The binder covers a largely helical, arginine-rich surface of a MarR family transcriptional regulator from Idiomarina. Nothing here rests on a binding experiment: the structures and the effects of the edits are all computed.

Target sequence: MSDFSPERELMLLMADVSRLAKRDFDERAKALSLTRAQWSILARLTRCQGVKQSELADLLELKPITLARHIDRLQSGGWVERRADVNDRRVWRLYLTEQAKPVLDQLQALGKETQQRTLRDIDESSRQLLLQALRTMKRNLTA

Starting minibinder, 83 residues: SDKYNENDTPEQAEARKRRLQKKYGEAKEVFKAVEKALSELEAAGKKGSAEYEKAMDEYLAKEQELILLQDDILEILNALLYR

Predicted complex (target, then binder):
Amino acid sequence: MSDFSPERELMLLMADVSRLAKRDFDERAKALSLTRAQWSILARLTRCQGVKQSELADLLELKPITLARHIDRLQSGGWVERRADVNDRRVWRLYLTEQAKPVLDQLQALGKETQQRTLRDIDESSRQLLLQALRTMKRNLTA
Amino acid sequence: SDKYNENDTPEQAEARKRRLQKKYGEAKEVFKAVEKALSELEAAGKKGSAEYEKAMDEYLAKEQELILLQDDILEILNALLYR
């Protein structure tokens, strides 16, 4: 018999589901020899190419030096490139290379597997309600 | 395996958590040493050397190990708290 506040349990479950989904994807990403940090960077860049390196560090909640080391490795692997900002040469902007497309396609396919496992047995109407609620929560926390 | 087992008694889960916390502490000390070595190579202008690439491989591997150990520890803590 569990003792709970529904609001407290909701907050705990959101954190747990996020962590467990990342863990599930980590196991799948082992086949690509990518760490969580590396696949997180690649995944984020698919939606924000040209982002400043400092801004990406903030988005991923990484120290600037930590991100820089990961970018060094991804650049050496041929997947990411740095371009100097046109208005400030000391600012780096990050881009995915054409060479990255195969690994990005593989990450997308693996991501769909994690999504299918996570959402199994949740019907379409429940998914829509959940999506709307999460969007509202995000707006509440970012306004 | 030290990962969460849903069939554990609370005492068994606590013992797994302690073993994982010890592993985490040991891995954290190795990570600190590798991080320091990597910083020294960077300051010496040795980025791109074979020595640097080996240190970077170990840095990335230990970072990943710490992340996964923390996830494993949190899974056991959540199970103990929820029950």

Helix 1 of the binder meets target R69, while helix 2 runs from target R69, H70 and R73, past T35 and R36, to D26, R23, R19 and D16. Each variant carries one edit to the template, the best design so far, and is ranked against it.

## Variant 1: D8E

D8E lengthens an acidic binder loop residue that has no stable contact with the target. The ranking is essentially unchanged, and the starting design remains the template. E8 finds no lasting partner either, which probably explains why the extra methylene matters little.

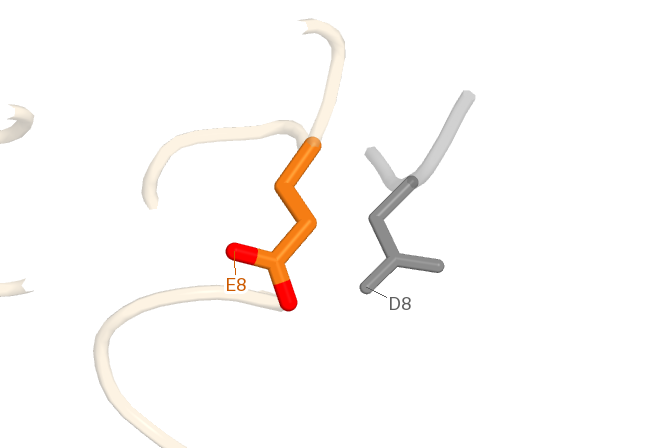
D8E, with the old side chain in gray and the new in orange; target residues, blue in the close-ups, are too distant to appear here. These views use one predicted model apiece and draw its polar contacts as dashes; some don't hold up in repeat predictions, and the text doesn't count them.

## Variant 2: Y59F

Y59F removes the hydroxyl from a helix 2 tyrosine that rests against target R69. The result is a predicted gain, and this variant becomes the template. F59 lies against target H70, while binder E35 gains a salt bridge to target K63 and binder E75 loses one to R23. A purely nonpolar ring may fit here without the cost of desolvating a hydroxyl, though the shifts elsewhere could also contribute.

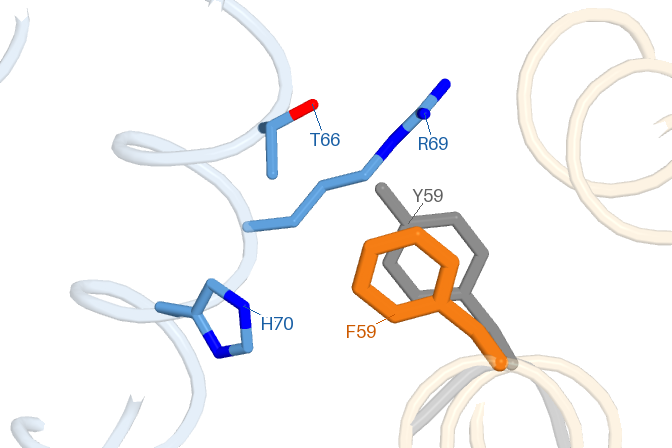
Y59F beside target T66, R69 and H70.

## Variant 3: L60R

In the template, binder L60 on helix 2 touches target Q38 and R73; L60R puts a long, positive side chain there. The variant ranks worse and is set aside. R60 hydrogen-bonds to target Q38 and the S33 backbone and touches T35, but it also comes close to R73. Repulsion between the two arginines plausibly outweighs the new bonds.

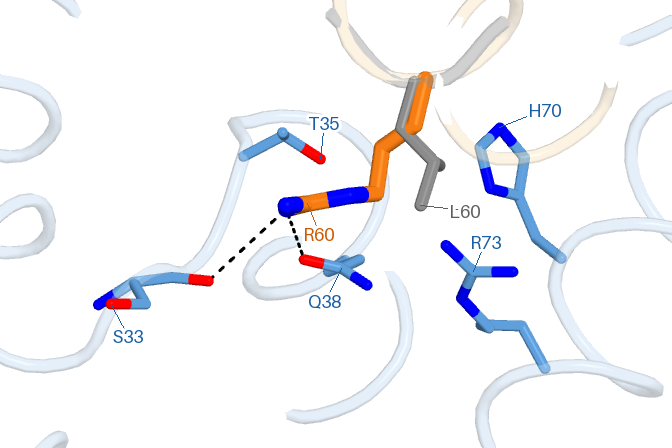
L60R among target S33, T35, Q38, H70 and R73.

## Variant 4: E35P

E35P replaces the helix 1 glutamate that pairs with target K63. A predicted loss follows, so E35 stays. Proline forms no salt bridge and only grazes target R69. It also lacks the backbone amide hydrogen that a helix relies on, so the cost may come from the missing charge pair, a disturbed helix or both.

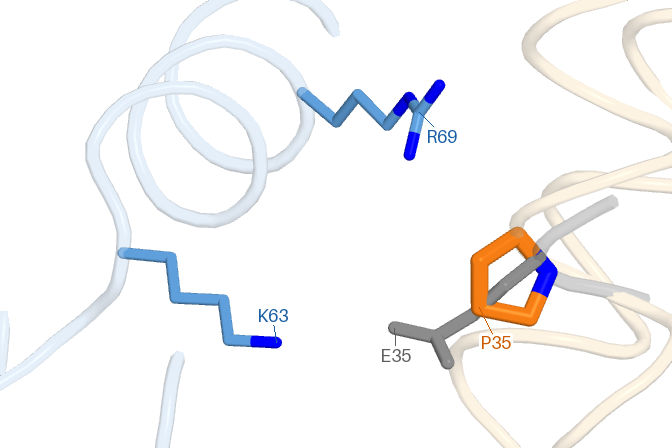
E35P with target K63 and R69.

## Variant 5: E75Q

Binder E75, on helix 2, makes only glancing contact with target R19 and L20 in this template, and E75Q neutralizes it. The variant ranks about level and is not kept. Q75 brushes the same residues, suggesting that the charge contributes little in this pose.

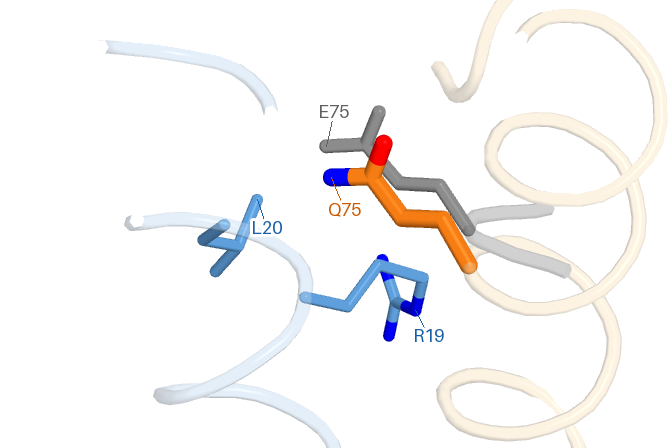
E75Q near target R19 and L20.

## Variant 6: L60I

L60I exchanges the leucine lying against target Q38 and R73 for its beta-branched isomer. This variant ranks better and becomes the template, which now carries Y59F+L60I. I60 keeps the R73 contact, while binder F59 adds contact with target R69 and binder E63 settles against H70. Farther along, binder E75 regains its salt bridge to target R23. The shape of isoleucine may help its neighbors seat more closely.

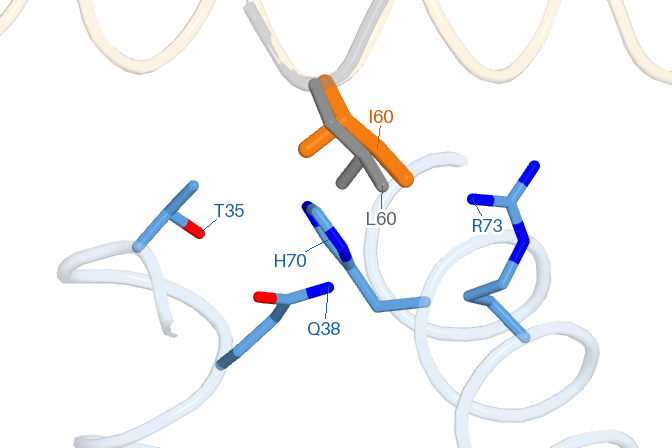
L60I among target T35, Q38, H70 and R73.

## Variant 7: I60F

I60F places an aromatic ring where the binder's isoleucine meets target R73. The edit brings a predicted loss, and I60 is retained. F60 reaches target R69 and H70 as well as R73, so touching more of the target is not sufficient. Taken with L60R, this suggests that the site prefers a compact aliphatic group to a larger one.

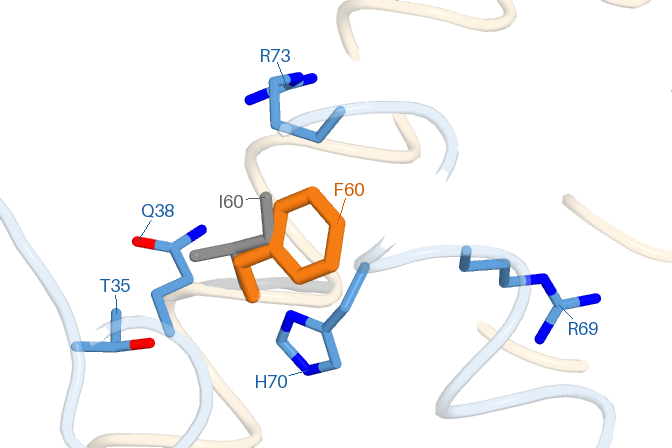
I60F surrounded by target T35, Q38, R69, H70 and R73.

## Variant 8: E75Q

E75Q is now made in a template where binder E75 forms a salt bridge with target R23. There is no appreciable predicted change, and the template stands. Q75 only skims target R19, L20 and R23, and the bridge from binder E35 to target K63 also disappears. Neither pair seems essential, which makes helix disturbance the likelier explanation for E35P.

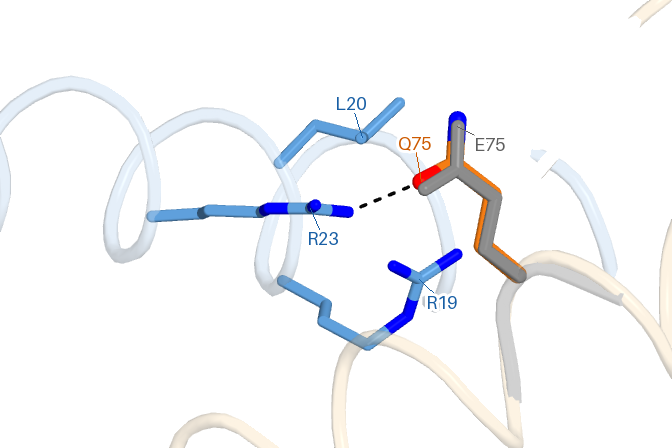
E75Q alongside target R19, L20 and R23.

## Variant 9: E63V

Binder E63, on helix 2, lies against target H70 and hydrogen-bonds to it; E63V substitutes a short, nonpolar side chain. The predicted loss is large, and E63 stays. The variant cannot be placed reliably on the target, so its contacts are unknown. Valine's side chain cannot hydrogen-bond and is less suited to a helix, and a reasonable inference is that the glutamate's bond to H70 helps anchor the interface.

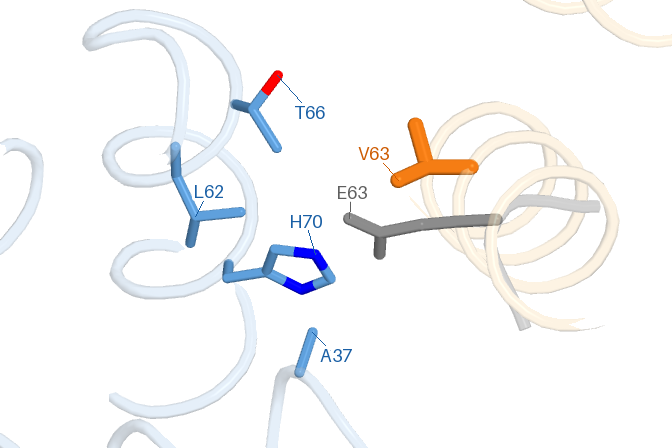
E63V laid onto the template's pose, with target A37, L62, T66 and H70.

## Variant 10: E75R

E75R reverses the charge of the binder residue paired with target R23. It ranks much like the template, which keeps E75. R75 gives up the salt bridge and leans on target L20, while binder L68 comes against R23. The flexible arginine can presumably keep its charge clear of the target's own.

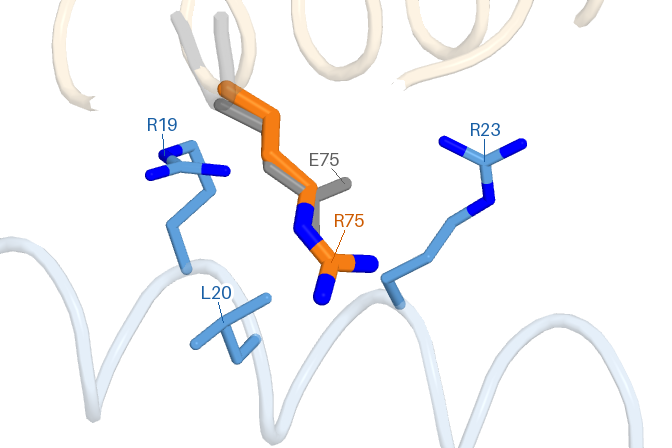
E75R next to target R19, L20 and R23.

## Variant 11: L38H

On helix 1, binder L38 rests against target R69, and L38H replaces it with a polar ring. The variant ranks worse and is dropped. H38 touches target I65 and makes a hydrogen bond to R69 that involves the backbone, but binder S39 loses its own bond to R69, and binder L74 parts from target R19. Leucine may better support the arginine's hydrocarbon stem, holding it in position for S39.

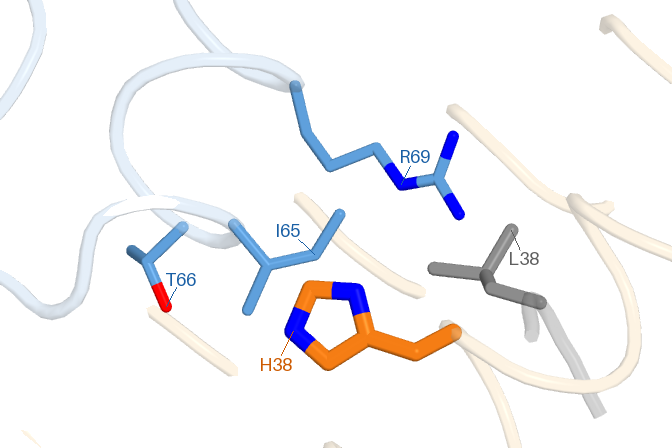
L38H with target I65, T66 and R69.

## Variant 12: E75D

E75D shortens the binder's acidic partner for target R23. The predicted effect is neutral, and the edit is not carried forward. D75 bridges to both R19 and R23 of the target, and binder D71 also pairs with R19, while binder E35 loses target K63. With acidic, neutral and basic residues all ranking alike, salt bridges from position 75 appear to be worth little, perhaps because water competes for them.

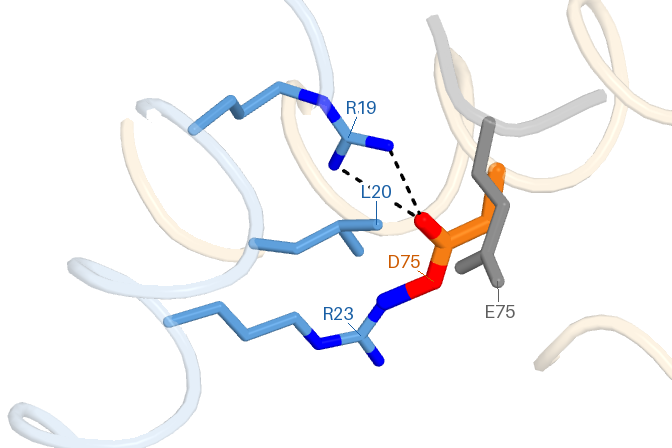
E75D close to target R19, L20 and R23.

## Variant 13: N78F

Near the end of helix 2, binder N78 touches target D16 and hydrogen-bonds to it. N78F leaves the ranking about where it was, so N78 remains. The ring lies against target D16 and R19, and binder E75 also comes against R19. The added packing may offset the lost hydrogen bond.

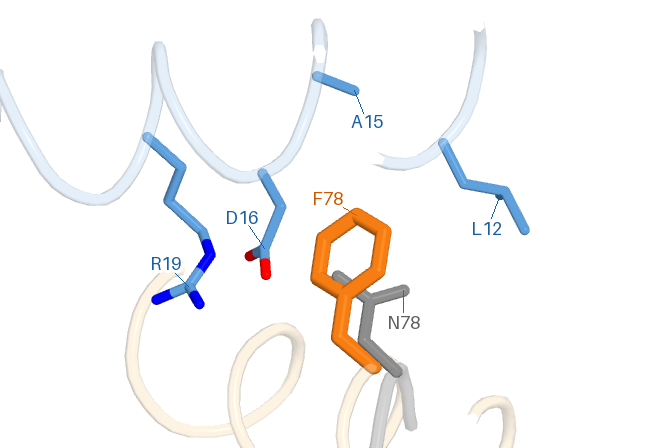
N78F among target L12, A15, D16 and R19.

## Variant 14: L68F

L68F enlarges a helix 2 residue that only just reaches target D26 and R36. Neither a gain nor a loss is predicted, and the template is unchanged. F68 makes fuller contact with D26, but a nonpolar ring probably earns little beside a carboxylate.

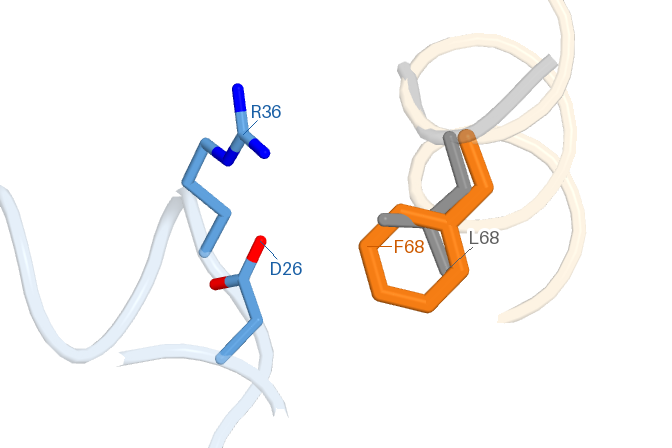
L68F near target D26 and R36.

## Variant 15: L74E

Binder L74, on helix 2, lies along target R19, and L74E makes it acidic. The outcome is a predicted gain, and the edit joins the template. E74 still lies along R19, with no salt bridge modelled, and binder Y82 loses contact with target F4. The contacts do not explain the gain. General attraction to this basic patch, or better solvation of the position, may be responsible.

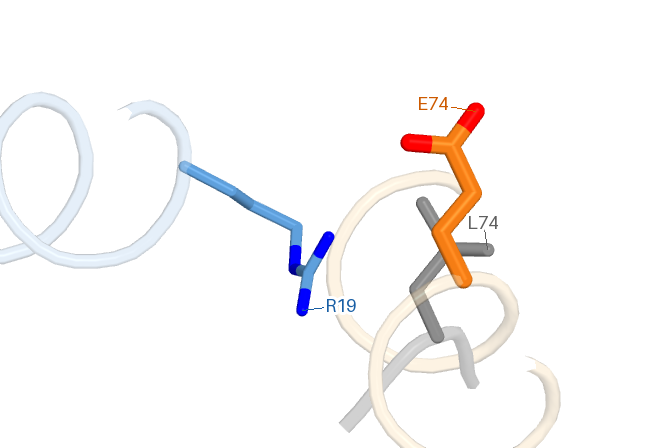
L74E beside target R19.

## Variant 16: L38E

L38E puts a negative charge in place of the helix 1 leucine that touches target R69. The variant ranks worse, and L38 is kept. E38 maintains that contact and adds a salt bridge to R69, yet binder S39 loses its hydrogen bond to R69 and binder F59 leaves target H70. As with L38H, a polar residue seems to unsettle the arrangement around an arginine that already has an acidic partner in binder E42.

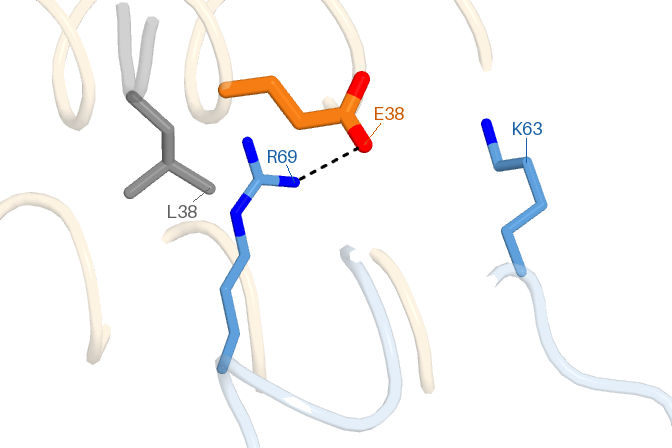
L38E with target K63 and R69, the template laid onto the variant's pose.

## The best design and what the target favors

The best design carries Y59F+L60I+L74E. It ranks far better than the start, and its interface is predicted with confidence.

Final sequence: SDKYNENDTPEQAEARKRRLQKKYGEAKEVFKAVEKALSELEAAGKKGSAEYEKAMDEFIAKEQELILLQDDIEEILNALLYR

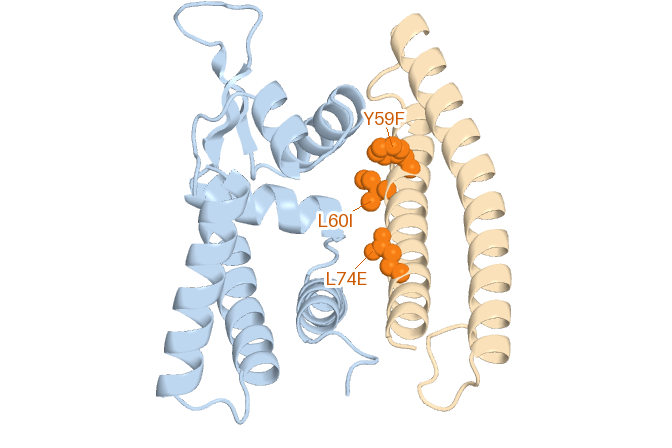
The final complex, with the target in pale blue, the binder in pale orange and the side chains of Y59F+L60I+L74E as orange spheres.

The predictions favor a closely fitted patch around target R69, H70 and R73. On the binder, this means leucine at 38, phenylalanine over tyrosine at 59, a compact isoleucine at 60 and, most clearly, a hydrogen-bonding glutamate at 63. Polar binder residues surround the patch in the model, with S39 and E42 engaging target R69, and E53 and D57 engaging R73, although no variant edits them.

Toward target D16, R19, R23 and D26, the predictions are more permissive. Glutamate is favored over leucine at binder position 74, while positions 68, 75 and 78 tolerate the replacements tried without benefiting from them.

The predictions disfavor proline at binder position 35, histidine or glutamate at 38, a bulky or positive side chain at 60, and especially valine at 63. On this charged surface, an extra salt bridge or hydrogen bond does not by itself bring a predicted gain, and preserving the fit around target R69 and H70 appears to matter more.